The target is the flagellar protein FliT.

Target sequence: MNLKAEYFARYEALAAVSGRMLSAARGADWSALPELQDEFLRLVHGLKEADPGVALDESDLGRKLGLIRRILADDAAIRDLASPEVARLSALFEARRSTKVLTDLYRARG

Starting binder sequence: MPLEEIFASRVVLVFLLLDDDDEEAEELLREVLESAGKNPEYAEALAEAIDEFGPDGDETLSRVKEIIREFLES

Predicted structure:
């Protein structure tokens, strides 16, 4: 067990969520994207505060950049597929955002 | 637009996950911006994503915003 391996496992998880979003877009499963994006952002927030425990060497940085480039390639592909669907996707995210606000208010009170 | 904010957050969040290698992070950001194009709505979403998810340091944040602004205005 080492902290660096767990650190990179988080990057692998982020890349996996990105891949799931691309698969959803390819299958025109647009209603799946809001939850996957929430999971993506949650993982990014966790990574922002994560510490690998040691300084990353050149090999580690190359691995990190490779995973990041894969996520960005997925994003470009998703964006290309989503371009003609912009209005519908905006409506889906708007509806989810409103529901989340109400859910958060109820949880805060309870 | 919420969709543009989602895609923009990936670009900025990926940049934030790079270590203290400013030169490589800046090169990556420029490459990603070129692939994303110069959509004005995307530029606005990038600014919001950087403000919410961007680097914590004022100097680093200012440099990221400067790179993005120069790209979109050039």
């Amino acid at each position: 067990m080492n902290l660096k391996a767990e650190y990179f496992a988080r990057y692998e998880a982020l890349a996996a969520v990105s891949g799931r979003m691309l698969s959803a877009a390819r299958g025109a499963d647009w209603s799946a994207l809001p939850e996957l994006q929430d999971e993506f952002l949650r993982l990014v927030h966790g990574l922002k505060e994560a510490d690998p425990g040691v300084a990353l060497d050149e090999s580690d940085l190359g691995r990190k950049l490779g995973l990041i480039r894969r996520i960005l390639a997925d994003d470009a592909a998703i964006r290309d597929l989503a371009s003609p669907e912009v209005a519908r996707l905006s409506a889906l995210f708007e509806a989810r955002r409103s529901t989340k606000v109400l859910t958060d208010l109820y949880r805060a009170r309870g | 637009m919420p969709l543009e904010e989602i895609f923009a957050s990936r670009v900025v969040l990926v940049f934030l996950l790079l270590d203290d290698d400013d030169e490589e992070a800046e090169e990556l950001l420029r490459e990603v911006l070129e692939s994303a194009g110069k959509n004005p709505e995307y530029a606005e979403a990038l600014a919001e994503a950087i403000d919410e998810f961007g680097p914590d340091g004022d100097e680093t944040l200012s440099r990221v915003k400067e790179i993005i602004r120069e790209f979109l205005e050039s």

All structures here are computer models, and every effect on binding is predicted from them rather than measured.

What happens if the binder's first helix takes F to Y at position 7 and R to W at position 10? The candidate ranks far worse than its parent, the starting design. In the parent, F7 lies against target D75, I78, R79 and A82, while R10 reaches target M21, Q37, F40 and D75. Tryptophan puts a rigid, neutral ring where a flexible, positive side chain meets an aspartate. That may be the cost, but the candidate cannot be placed reliably, and the two edits cannot be separated.

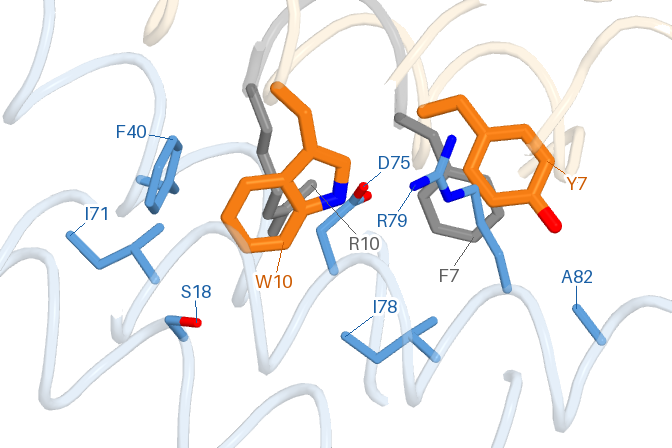
Binder edits R to W at 10 and F to Y at 7 near target F40, D75 and R79, with old side chains gray, new ones orange and target residues blue. Only one of the repeated predictions is pictured each time, with dashes for its possible hydrogen bonds; a bond that most other predictions lack is treated as absent in the text.

Is there room for V to Y at position 14 and V to L at position 32? This pair is predicted to destabilize the complex greatly. Both binder valines, on the first and second helices, touch target L72, and V14 also meets target I68. Larger side chains could crowd this hydrophobic patch, although the new contacts are uncertain.

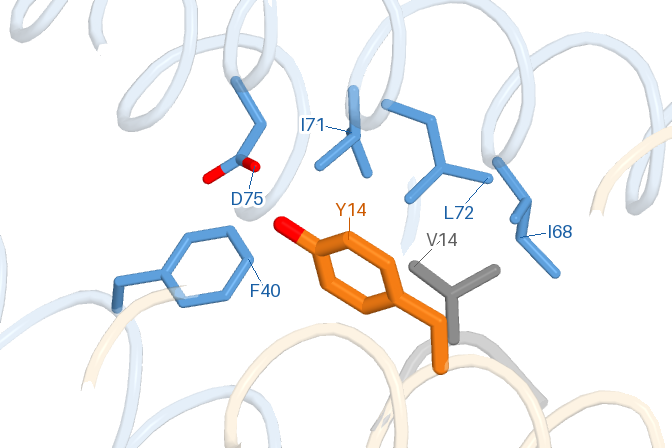
V to Y at binder position 14, beside target I68, I71 and L72.

How about R to H at position 10, with A to Q at position 36? The result is expected to be a much weaker binder. The parent's A36, on the second helix, only grazes target R79. Histidine is shorter than arginine and usually neutral, so it probably cannot replace binder R10 beside target D75, though no dependable pose confirms this.

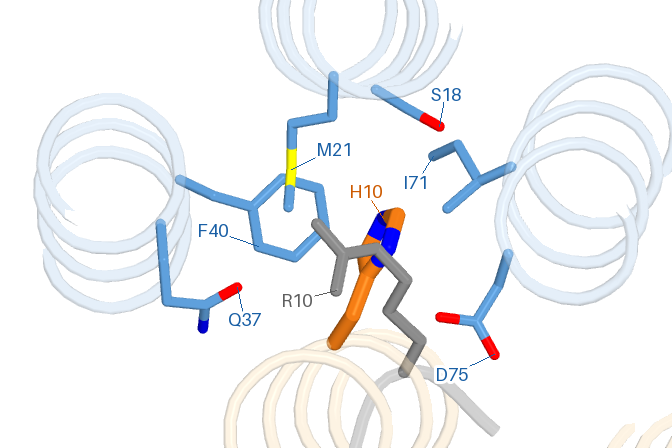
R to H at binder position 10, among target M21, Q37, F40 and D75.

What do we get from R to Q at position 10, L to F at position 17 and L to K at position 18? The candidate ranks far worse, and its placement is unclear. In the parent, L17 nestles against target Y11 and L47, with backbone hydrogen bonds to target Y11 and K64, and L18 covers target I68. Losing the charge at 10, adding a ring at 17 or bringing a charge to a greasy contact at 18 could each hurt.

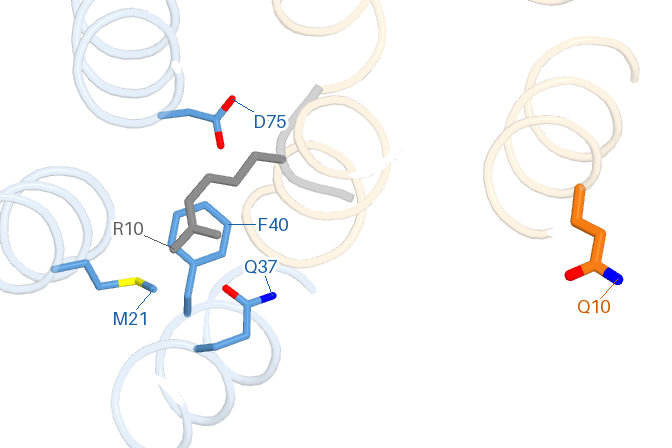
R to Q at binder position 10, overlaid on the parent's pose near target M21, Q37, F40 and D75.

And if the edits are all hydrophobic: R to L at position 10, L to F at position 18 and E to F at position 31? Together they are predicted to destabilize the complex severely. The parent's E31, on the second helix, forms a salt bridge with target R69, which phenylalanine cannot do. Leucine likewise offers target D75 no charge. The new arrangement is unresolved, but extra grease seems a poor trade for these pairings.

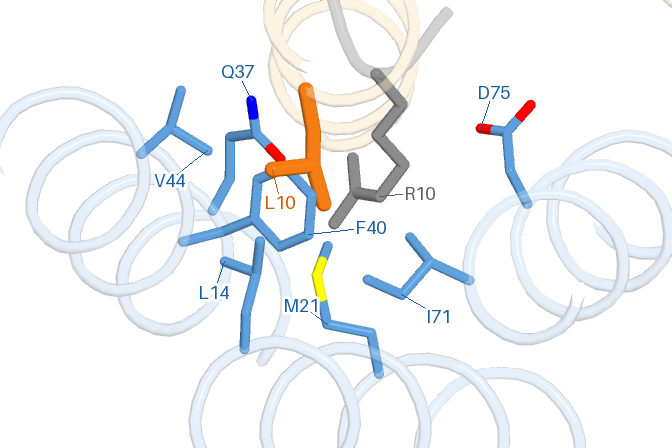
R to L at binder position 10, set on the parent's pose beside target M21, F40 and D75.

Where does L to Y at position 17, with F to D at position 53, take us? We should expect a much weaker binder. Tyrosine may fit poorly in the leucine's place by target Y11 and L47. Binder F53, on the third helix, has no lasting target contact, so a charge there might act through the binder's own fold. Without a trustworthy pose, both remain guesses.

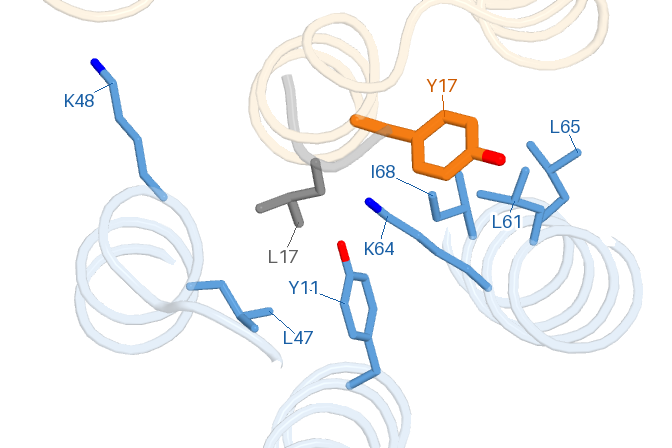
L to Y at binder position 17, superimposed on the parent's pose near target Y11, L47 and K64.

What of the loops, with P to S at position 2 and D to P at position 19? This candidate ranks worse. The parent's P2 merely brushes target S90 and E94, and its D19 brushes target K64. Proline at 19 removes a negative charge near that lysine and restricts the backbone, but such faint contacts explain little, and the new ones are unknown.

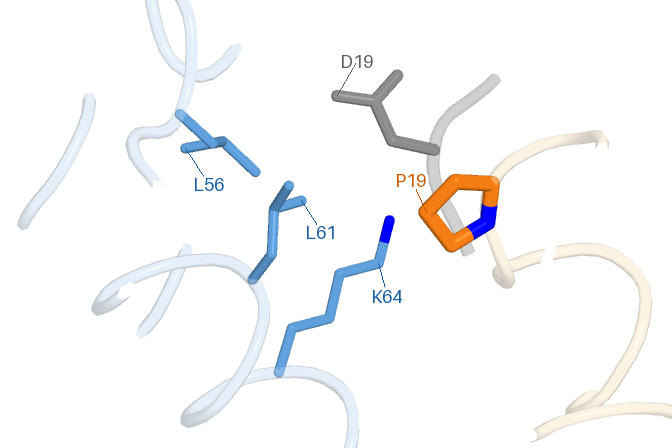
D to P at binder position 19, near target L56, L61 and K64.

How do I to S at position 6, L to M at position 17 and F to E at position 53 fare? They are predicted to destabilize the complex greatly, leaving no clear binding geometry. Serine shrinks the binder side chain that rests on target F93, methionine replaces the branched leucine beside target Y11, and binder position 53 again becomes acidic. Any of these could contribute.

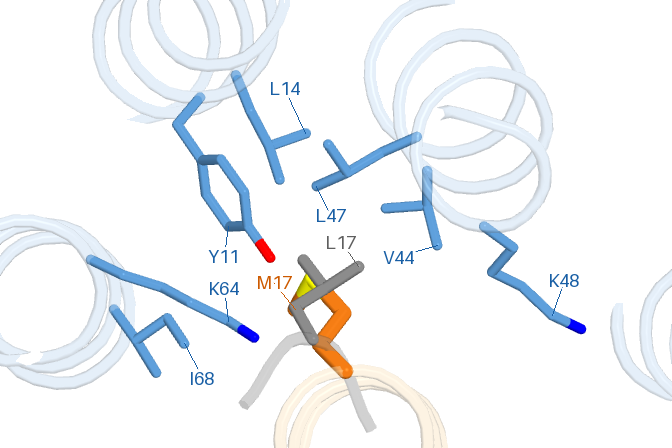
L to M at binder position 17, among target Y11, V44, L47 and K48.

What if we make P to R at position 2 and L to R at position 17? The candidate is expected to be a weaker binder. The parent's P2 is peripheral, whereas its L17 sits against target Y11 and L47, where a charged group may be hard to bury. That is an inference from the parent, since the candidate's pose is uncertain.

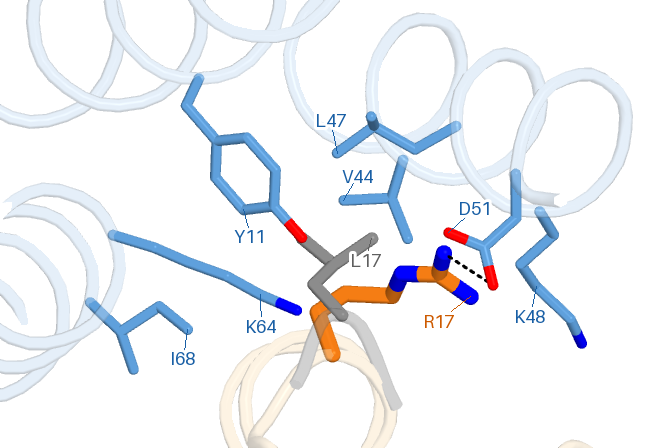
L to R at binder position 17, with target Y11, L47, D51 and K64.

Which way do L to H at position 3, F to W at position 7 and E to K at position 31 move the design? It ranks far worse, so the starting design remains the parent. Histidine adds polarity where binder L3 meets target V86 and L89, and tryptophan adds bulk near target D75 and R79. Lysine reverses the charge facing target R69, plausibly turning attraction into repulsion. No reliable structure tells these effects apart.

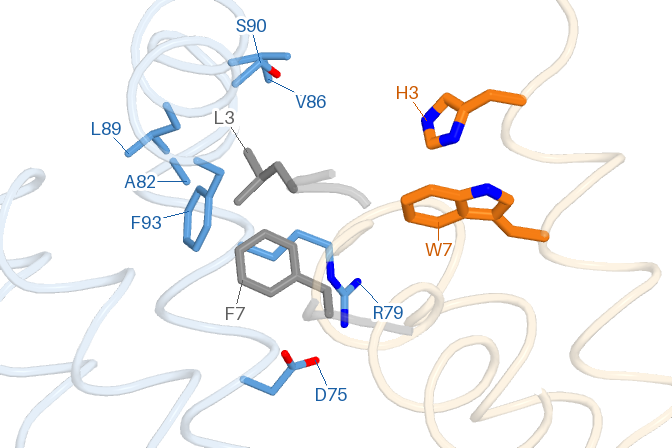
Binder edits L to H at 3 and F to W at 7, laid on the parent's pose by target R79, A82, V86 and L89.

What follows from I to A at position 6, F to S at position 7 and E to M at position 24? The combination is predicted to stabilize the complex greatly, and it becomes the parent. The binder shifts on the target. Its position 6 leaves target F93 and makes a backbone hydrogen bond to target Q37. Where F7 offered only a nonpolar ring, binder S7 hydrogen bonds to target D75 and R79. On the second helix, binder M24 touches target L65 as the glutamate did, now with matching hydrophobic character.

Elsewhere, binder L3 lets go of target V86 and L89, and binder L16 gains contact with target K48. Smaller side chains may let the first helix settle against polar partners, but the credit belongs to the edits as a set.

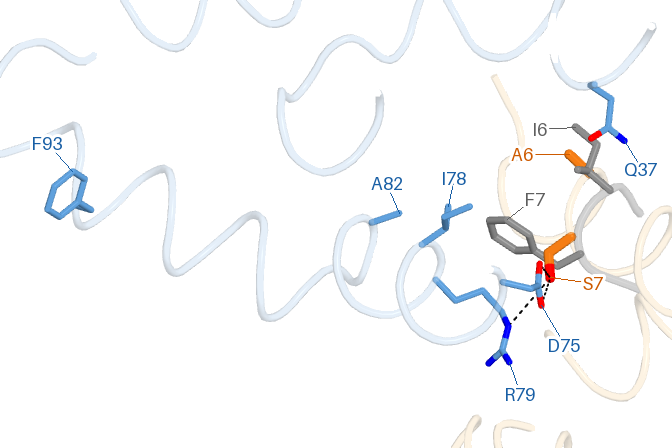
Binder edits F to S at 7 and I to A at 6, with target Q37, D75, R79 and F93.

How does this parent respond to R to I at position 10, L to E at position 28 and E to P at position 31? A much weaker binder is expected, with no settled pose. The parent's R10 now hydrogen bonds to target Q37 and forms a salt bridge with target D75, and isoleucine can do neither. Glutamate at 28 brings charge to a leucine's contact with target R69 and L72. Proline at 31 removes the salt bridge to target R69 and may distort the second helix.

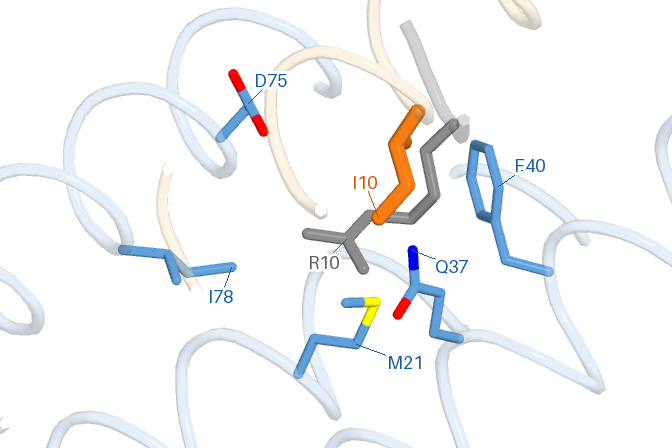
R to I at binder position 10, amid target M21, Q37, F40 and D75.

What would you expect from V to K at position 11 and F to A at position 15? The candidate ranks far worse. On the parent's first helix, V11 leans on target L72 and F15 just reaches it. Lysine may be unwelcome against that leucine, and losing the ring might loosen the binder's own packing, though the model is too uncertain to show either.

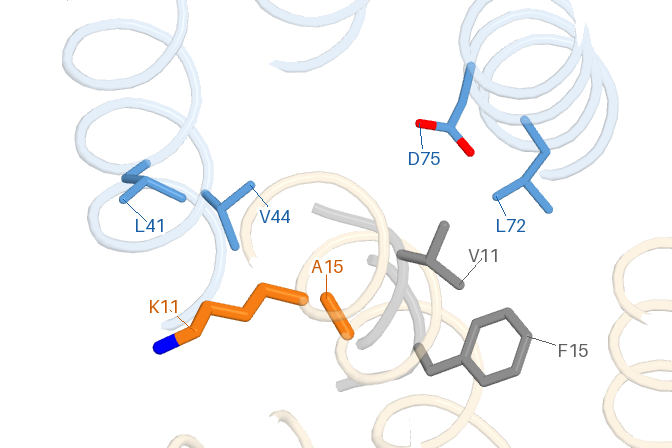
Binder edits V to K at 11 and F to A at 15, overlaid on the parent's pose with target L72 and D75.

And from L to A at position 13, with D to E at position 56? This candidate is expected to be a stronger binder, and both edits carry forward. Binder L13, on the first helix, touches target L41 and V44, while alanine keeps only V44. Binder L18 also loses target I68, and loop position 56 has no steady target partner before or after. The contacts do not explain the gain, though alanine's preference for helices might contribute.

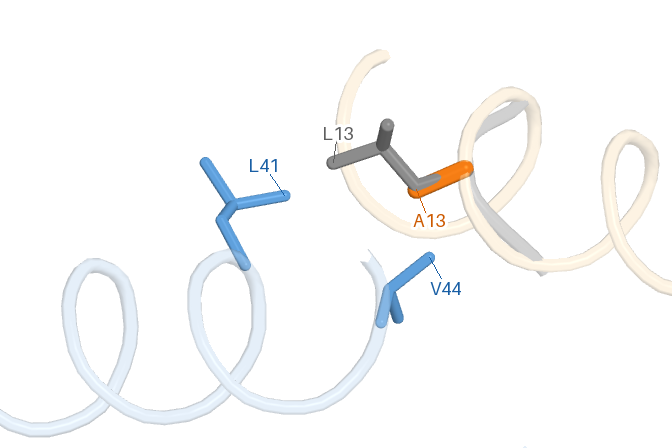
L to A at binder position 13 by target L41 and V44, with the earlier binder laid on the candidate's pose.

What do added rings do, with E to F at position 4 and A to Y at position 36? They are predicted to destabilize the complex greatly. Binder F4 skims target V86, where the glutamate had no steady contact, and binder Y36 presses on target R79 more fully than alanine did. But the pose moves: binder S7 loses its hydrogen bond to target R79, and binder V11 leaves target L72. Target K48 trades packing with binder L16 for a backbone hydrogen bond and gains a salt bridge to binder D19, while binder L28 reaches target L65. These gains apparently fail to repay the disturbance.

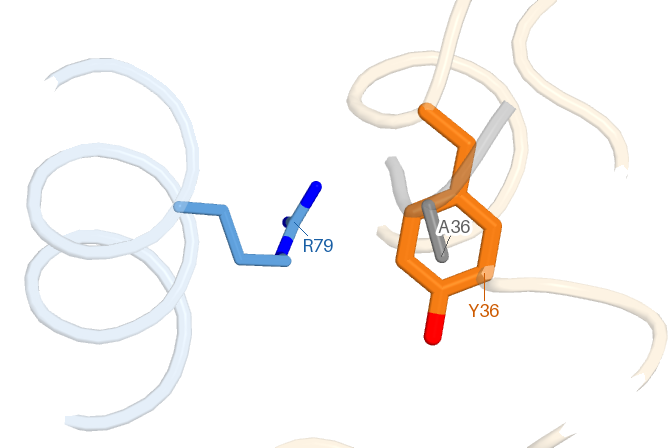
A to Y at binder position 36, next to target R79.

What comes of L to P at position 3 and S to E at position 9? The candidate ranks better, and the edits are kept. The parent's L3 touches target W30 and A82, and proline retains A82, near the helix's start, where it is usually tolerated. Binder S9 scarcely reaches target Q37 and L41, whereas the longer glutamate hydrogen bonds to Q37 and lies along L41. Binder L28 also gains target L65, and binder Y42 hydrogen bonds to target R79. Glutamate's reach is a plausible reason, but neither edit is tested alone.

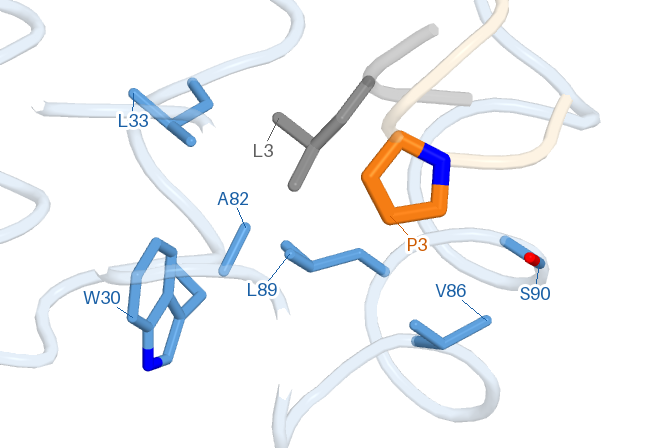
L to P at binder position 3, near target W30, A82 and V86.

This candidate is the best overall and ranks far better than the start. It carries P3, A6, S7, E9, A13, M24 and E56.

Final binder sequence: MPPEEASAERVVAVFLLLDDDDEMAEELLREVLESAGKNPEYAEALAEAIDEFGPEGDETLSRVKEIIREFLES

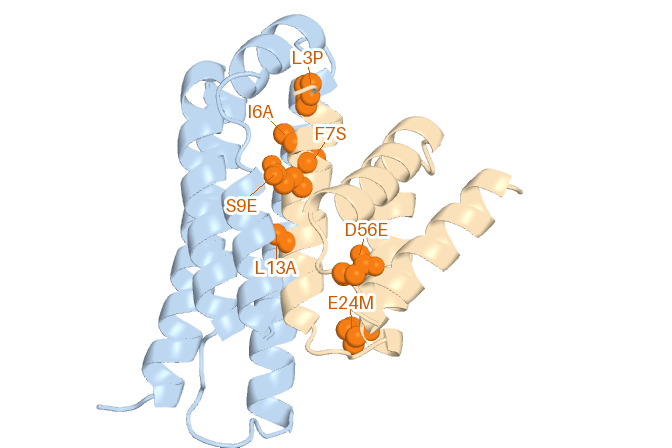
The whole final complex, with the target pale blue, the binder pale orange and side chains that differ from the start as orange spheres.

So what does FliT want from a binder? The predictions favor a first helix that combines polar pairing with modest hydrophobic side chains. Binder R10 lies along target M21 and F40 while bonding to target Q37 and D75. Around it, they favor small residues at binder positions 6 and 13, serine at 7 facing target D75 and R79, and glutamate at 9 reaching target Q37. Binder V11, V14, L28 and V32 surround target L72, binder L17 fits beside target Y11 and L47, and binder M24 covers target L65. Acidic binder residues answer the target's positive charges, D19 for K64 and E27 and E31 for R69, while binder S35 and Y42 hydrogen bond to target R79.

The predictions disfavor candidates that replace binder R10, L17 or E31, put charge at 11, 28 or 53, or add bulk at 7, 14 or 36. Because every edit comes with others, these preferences are firmer for the combinations than for any single residue.